# A nanobody against the ribonuclease P protein component

The starting design is a nanobody that lays its CDR2 across several strands of its target, the protein component of ribonuclease P from Limnobacter, while its CDR3 reaches toward a short helix.

Target sequence: MAKTDRLMLHALFQDTPPQFGILIPKRLAKRAVDRNALKRLIRNACHDTLGNYQGKFLVRLSKPVKAVGHSDRAAWWTELQQLFSDLARRAPSQR

Starting nanobody: QVQLQESGGGLVQPGGSLRLSCAASGTTVRNRNMGWYRQAPGKERELVASILGKSFIYYAESVEGRFTISRDNVKNTLYLQMNSLKPEDTAMYYCRDYISESWGQGTQVTVSS

In silico complex, binder last:
Amino acid sequence: MAKTDRLMLHALFQDTPPQFGILIPKRLAKRAVDRNALKRLIRNACHDTLGNYQGKFLVRLSKPVKAVGHSDRAAWWTELQQLFSDLARRAPSQR
Amino acid sequence: QVQLQESGGGLVQPGGSLRLSCAASGTTVRNRNMGWYRQAPGKERELVASILGKSFIYYAESVEGRFTISRDNVKNTLYLQMNSLKPEDTAMYYCRDYISESWGQGTQVTVSS
């Protein structure tokens, strides 16, 4: 398990194509528009950065957010890259 | 109001099997983001398995290949099939509904010879 300020990542490395799950509790992101925007950001980052790993990956929001607008995208992307950076150290040797 | 009731725990020998049930009321389990957690004495509650939406299923590494999460939409019940049980699987097992953030009361699983 890896974590950042607002995100957690559960990773199960296995010999399967990558699959991504995203969990955004309503308590932590109350408006549907914000949850959907964050899901899209997370999904895009997973496909961009984790597409070369094999296994199952679950990303979860762990702290409240007020809004997810255009001006927030770069910061979220950076946090997602930080979240994913620990996986390279923890991943088994690729084959 | 969502309520979750676990059942199916018990005492079992190593290598044995149990199926846990989580009966839901106040919601459907169909496509609902739900999971199983466990807590052993003196330890933090840890994720065992999650099922999100139609088809995403995650298992903790310690249970992958031995445990299976599933739904029965007719009985409105979430299941955890536990095979090849080990002493380290001994814990109180909890059902979690991620949408309402509800927990069940838990069901005890004890794996001992």

Residues are numbered sequentially along each chain, not by an antibody scheme. In CDR2, L52, F56 and Y58 rest on the target's strands, and I57 makes a backbone hydrogen bond. Framework residue L47 meets target H10, while E61 and E64 meet target L12. In CDR3, Y98 lies against target L23 and E101 pairs with target R27.

All the structures and binding effects here are computed, not measured in a laboratory. Each round alters the best design so far, which we call the parent.

## The CDR3 and CDR2 contacts

Binder E101 lies against target R27 and forms a salt bridge with it. How would E101W change engagement with the target? It is predicted to weaken engagement greatly, so the parent stays. The variant has no reliable pose to inspect, but a bulky indole may fit poorly beside this helix.

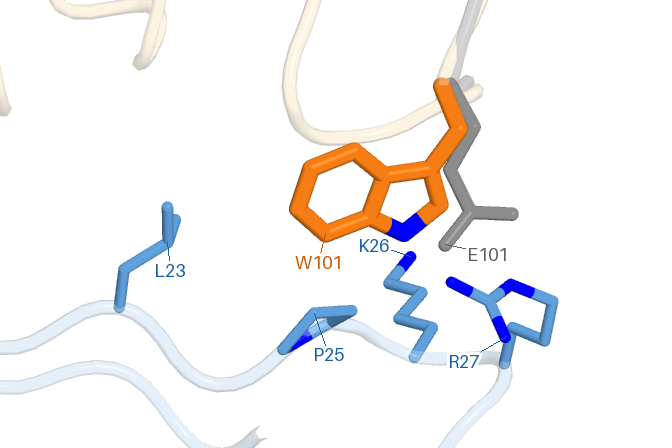
E101W is overlaid on the parent's pose near target P25, K26 and R27, with the old side chain gray, the new one orange and target residues blue. Each close-up shows one of several predicted models, with close polar atoms joined by dashes; the description keeps to bonds found in a majority of the models.

Binder Y58 covers target H10, A11 and L12. Is the Y58I variant a weaker or stronger partner? Much weaker, by prediction, and it is dropped. Its placement is uncertain, though a short, branched side chain probably cannot span this stretch of strand as a flat ring does.

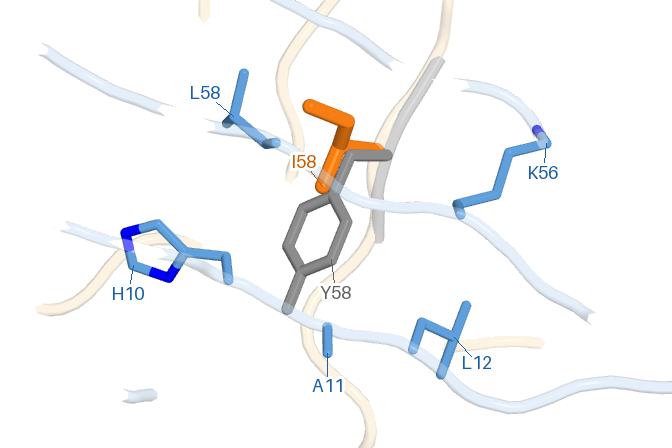
Y58I is laid onto the parent's pose beside target H10, A11 and L12.

Now take L52F, Y59S and E101N together. Binder L52 touches target G21, Y59 grazes target L12, and E101 pairs with target R27. Is the combination worth making? Probably not, since binding is predicted to fall, and we keep the parent. With simultaneous replacements and no dependable structure, we cannot say which is responsible.

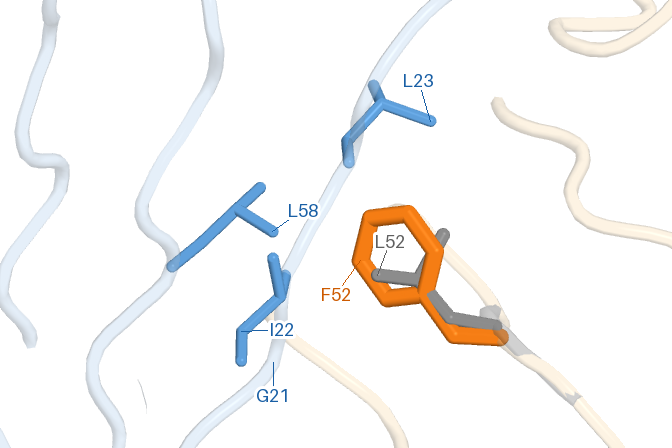
L52F is shown on the parent's pose with target G21, I22, L23 and L58.

Binder F56 sits on target Q19, F20, G21, F57 and L58, while Y98 and E101 meet target L23 and R27 respectively. How would F56D, Y98F and E101D change engagement? They weaken it in the prediction and are set aside. No clear pose emerges. Exchanging a well-packed ring for a carboxylate looks the harshest step, but this round does not isolate it.

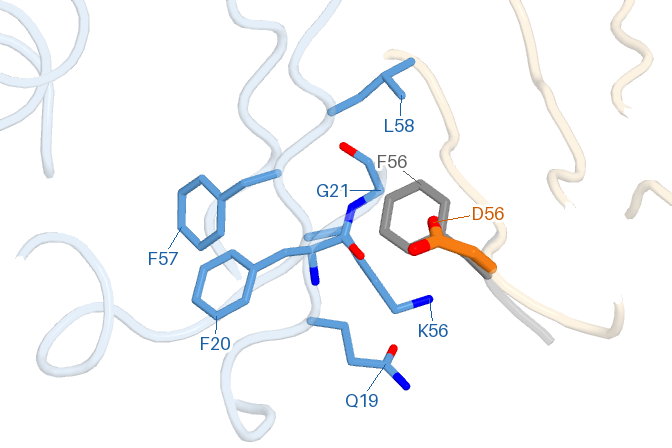
F56D is placed on the parent's pose among target Q19, F20, G21, F57 and L58.

## The strands around target L23 and K56

Binder Y98 leans on target L23. Does Y98I make a weaker or stronger partner? A far weaker one, the calculation suggests, so the tyrosine stays. The variant cannot be placed with confidence. Isoleucine ought to suit a leucine neighbour chemically, so the ring's shape or reach may matter more than greasiness.

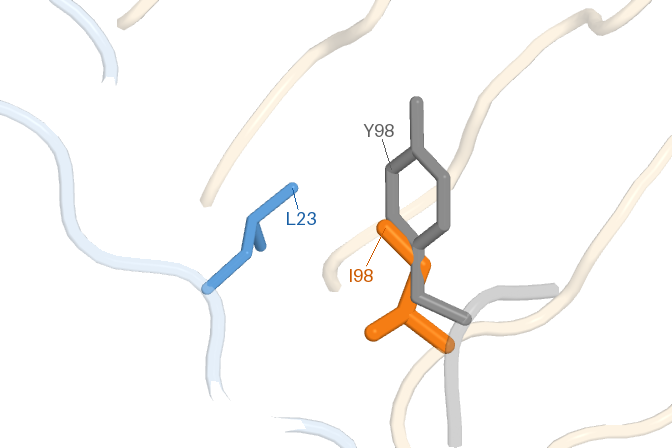
Y98I is shown beside target L23.

Binder I57 makes a backbone hydrogen bond to target K56. Is I57K worth it? Probably not: predicted binding drops, and the parent stands. Lysine offers the same backbone groups, so that bond alone does not explain the result. Lacking a trustworthy pose, we can only suspect that a positive charge is unwelcome near the target's lysine.

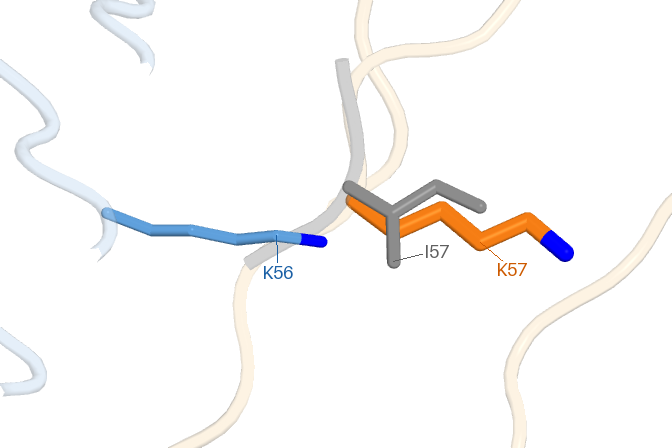
I57K is shown next to target K56.

Return to binder Y98 and its contact with target L23. What would Y98L do to engagement? It is expected to weaken it sharply, and it is not kept. Again the pose is unresolved. Leucine branches farther from the backbone than isoleucine yet also fares badly, suggesting that both lack something tyrosine supplies, perhaps its ring or its hydroxyl.

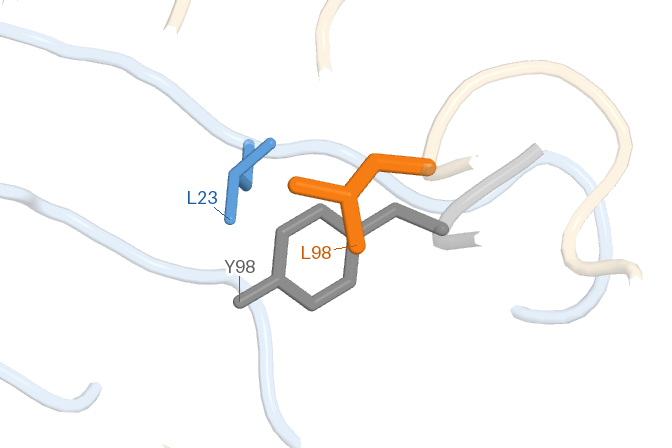
Y98L appears alongside target L23.

Binder F56 bridges two target strands, one carrying Q19 to G21 and the other F57 and L58. Is F56N, on its own, a weaker or stronger partner? Weaker, as modelled, so phenylalanine remains. There is no firm pose, but a small polar amide would probably cover this patch poorly. Target G21 has no side chain, which may leave a flat place for a ring to rest.

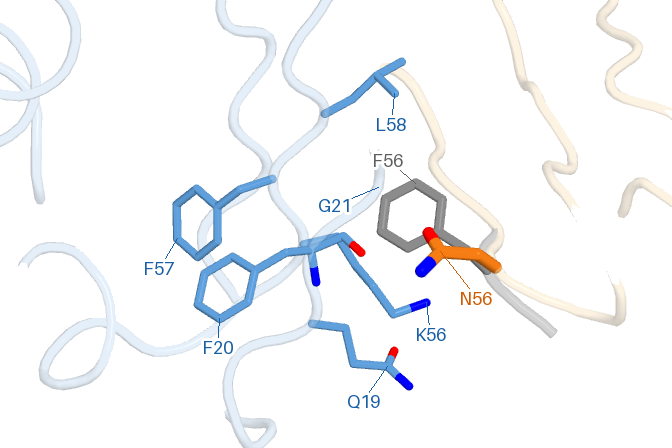
F56N is overlaid on the parent's pose against target Q19, F20, G21, F57 and L58.

What about Y58W, where the binder's tyrosine lies over target H10, A11 and L12? Is that worth making? Not for binding, as little change is expected, and the parent is retained. Tryptophan keeps those contacts and also reaches target K56 and L58. The site seems to accept a larger aromatic ring, though touching more residues need not bring a gain.

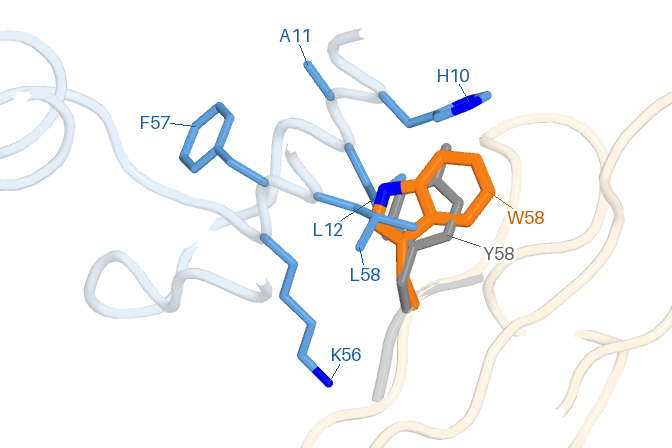
Y58W is shown with target H10, A11, L12, K56 and L58.

Binder F56 covers the patch around target G21, I57 bonds through its backbone to target K56, and Y98 meets target L23. How would F56G, I57V and Y98Q change engagement? The computed engagement weakens, and none is carried forward. No convincing pose is found. Losing both rings is a plausible cause, although the individual effects cannot be separated.

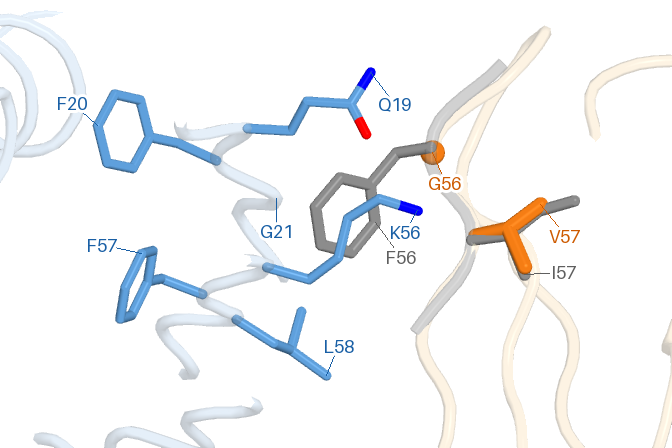
F56G and I57V are laid onto the parent's pose near target Q19 to G21 and K56 to L58.

## The helix at target K26 and the strand at H10

Binder I99, in CDR3, has no steady contact with the target. Is the I99E variant a weaker or stronger partner? Much stronger, according to the prediction, and it becomes the parent. E99 forms a hydrogen bond to the backbone of target K26. Nearby, binder Y98 gains contact with target R60, and binder E101 reaches target L28 while losing its salt bridge to R27.

Why might glutamate suit this spot? Target K26 begins a helix, where backbone NH groups often lack partners and can welcome a carboxylate. Such an anchor may also settle the neighbouring CDR3 residues against the target.

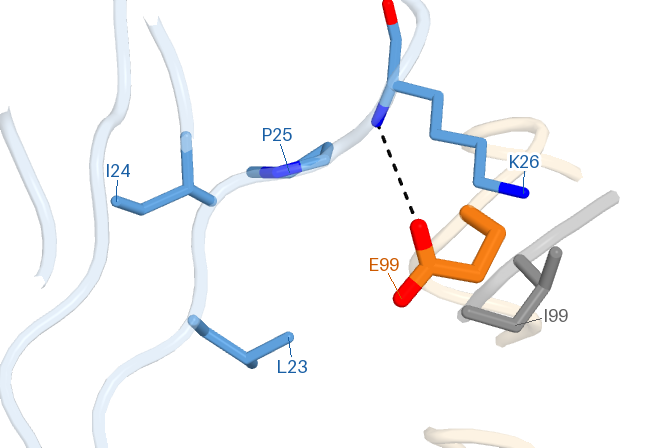
I99E is shown beside target L23, I24, P25 and K26.

Back in CDR2, binder Y58 still rests on target H10, A11 and L12. Is Y58F, which removes only the hydroxyl, worth it? Probably, yes. A gain in binding is predicted, and F58 joins E99 in the parent. The ring keeps its contacts and adds target K56 and L58, while binder F56 loses touch with L58. Tryptophan reaches the same residues without a gain, so contacts alone do not explain this. A compact, wholly nonpolar ring may simply sit more comfortably here.

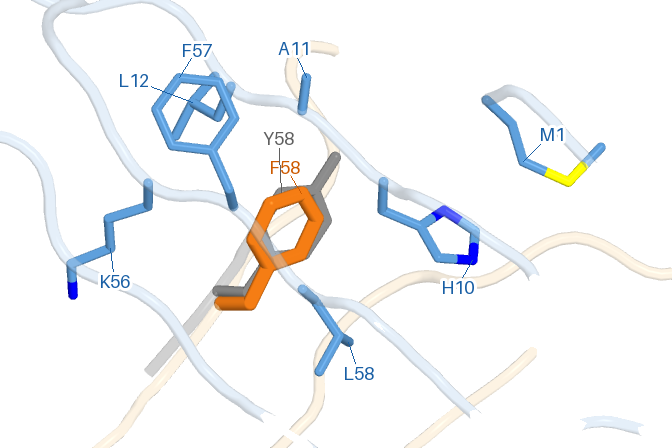
Y58F is shown among target H10, A11, L12, K56 and L58.

## The surface from target Q19 to L28

In CDR1, binder N33 rests against target L23. How would N33S change engagement? It weakens the predicted engagement considerably, and the parent is unchanged. Serine only brushes L23. Binder E99 gains packing against target K26 but loses a backbone-to-backbone hydrogen bond that it makes with target R27 in the parent. In this sequence, at least, the smaller residue may let CDR3 shift unfavourably.

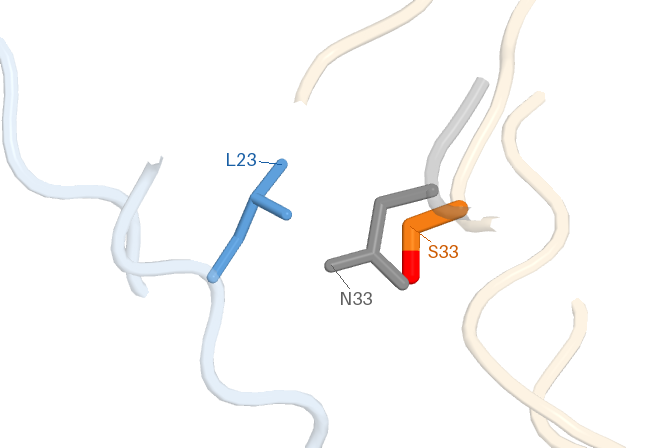
N33S is shown next to target L23.

Binder F56 now covers target Q19, F20 and G21, Y59 skims target L12, and E101 touches target R27 and L28. Do F56R, Y59M and E101M give a weaker or stronger partner? Far weaker, the prediction says, and all are discarded. The binding geometry is uncertain. The result fits a preference for a ring at binder position 56, but either methionine could contribute.

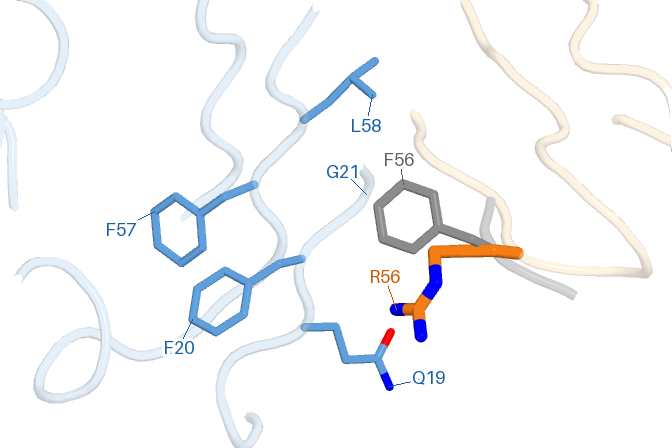
F56R is placed on the parent's pose by target Q19, F20 and G21.

Consider N33S with L52V and E101Q. Binder N33 touches target L23, L52 touches target G21 and L23, and E101 lies along target R27 and L28. Is this set worth making? Probably, yes: computed binding improves, and all three enter the parent. S33 again makes only glancing contact with target L23, and V52 keeps L23 but leaves G21. Q101 adds target P25 to its contacts, and binder F56 regains target L58.

Notice that a replacement that does badly alone can belong to a favourable set. Valine, glutamine or both may offset the serine or change how it fits, but no variant tells us which.

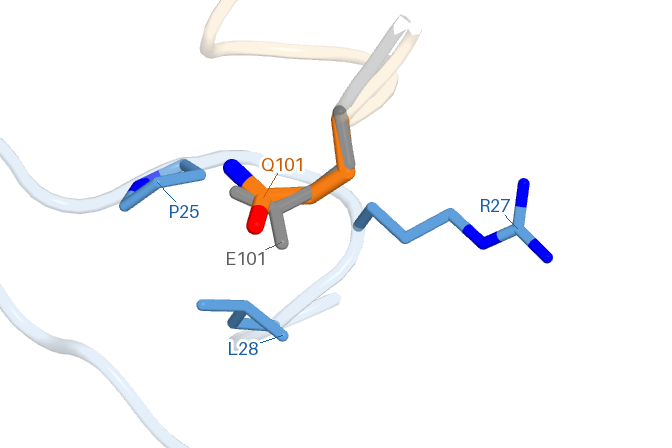
E101Q is shown with target P25, R27 and L28.

Binder S33 scarcely reaches target L23, F56 sits on target Q19 to G21 and L58, and I57 holds its backbone bond to target K56. How would S33N, F56S and I57F change engagement? A large weakening is predicted, so the parent stays. The variant has no credible pose. Removing the F56 ring is again a suspect, though its effect is mixed with those of the other replacements.

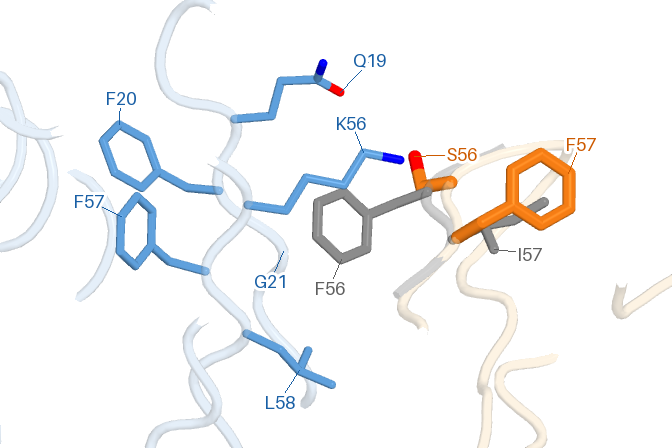
F56S and I57F are overlaid on the parent's pose near target Q19 to G21 and K56 to L58.

Binder Y98 lies against both target L23 and R60. Is Y98K a weaker or stronger partner? Much weaker, it appears from the calculation, and it is not adopted. Its contacts cannot be read reliably, but lysine gives up the ring and probably brings a positive charge close to the target's arginine.

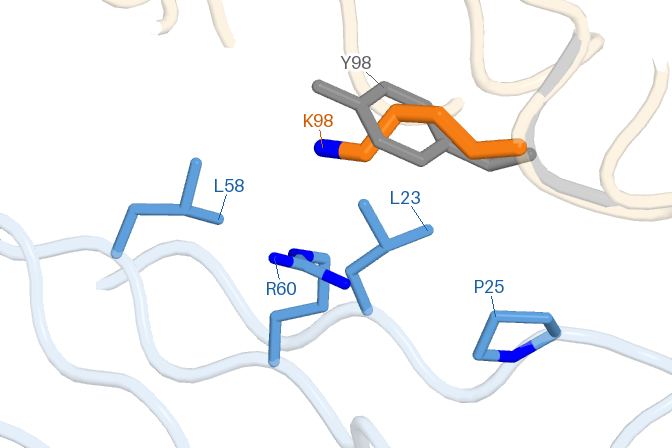
Y98K is laid onto the parent's pose among target L23, P25, L58 and R60.

## The whole interface

The best design overall carries N33S, L52V, Y58F, I99E and E101Q. It is predicted to bind far better than the starting nanobody, and its interface is modelled with confidence.

Final nanobody: QVQLQESGGGLVQPGGSLRLSCAASGTTVRNRSMGWYRQAPGKERELVASIVGKSFIFYAESVEGRFTISRDNVKNTLYLQMNSLKPEDTAMYYCRDYESQSWGQGTQVTVSS

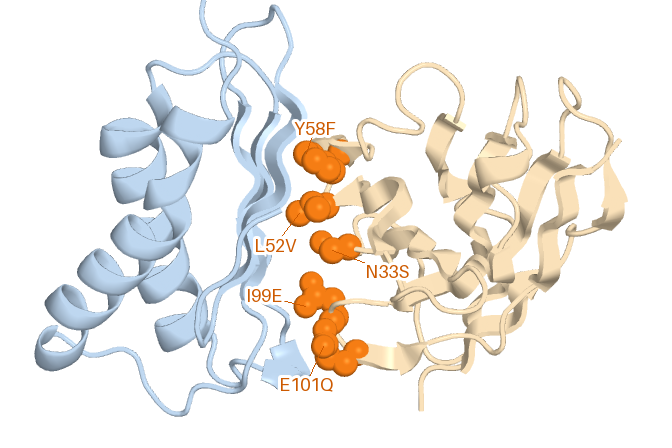
The final complex has the target in pale blue and the binder in pale orange, with side chains that differ from the start as orange spheres.

So what does this target want from a binder? Along its strands, the predictions favour aromatic rings: binder F56 over target Q19 to G21, F58 over target H10 to L12, and Y98 against target L23 and R60. At binder position 58, phenylalanine does best, with tyrosine and tryptophan about level. Between the CDR2 rings, I57 supplies the backbone bond to target K56.

At the helix, they favour glutamate at binder position 99, bonded to the backbone of target K26, the replacement with the largest predicted gain. A salt bridge from binder position 101 appears dispensable, since glutamine serves there. S33, V52 and Q101, however, are supported only as a set.

The predictions argue against giving up the ring at binder position 56, against isoleucine at 58, and against isoleucine or leucine at 98. They also disfavour tryptophan at 101, N33S on its own, and lysine at 57 or 98, where the target already presents a positive side chain.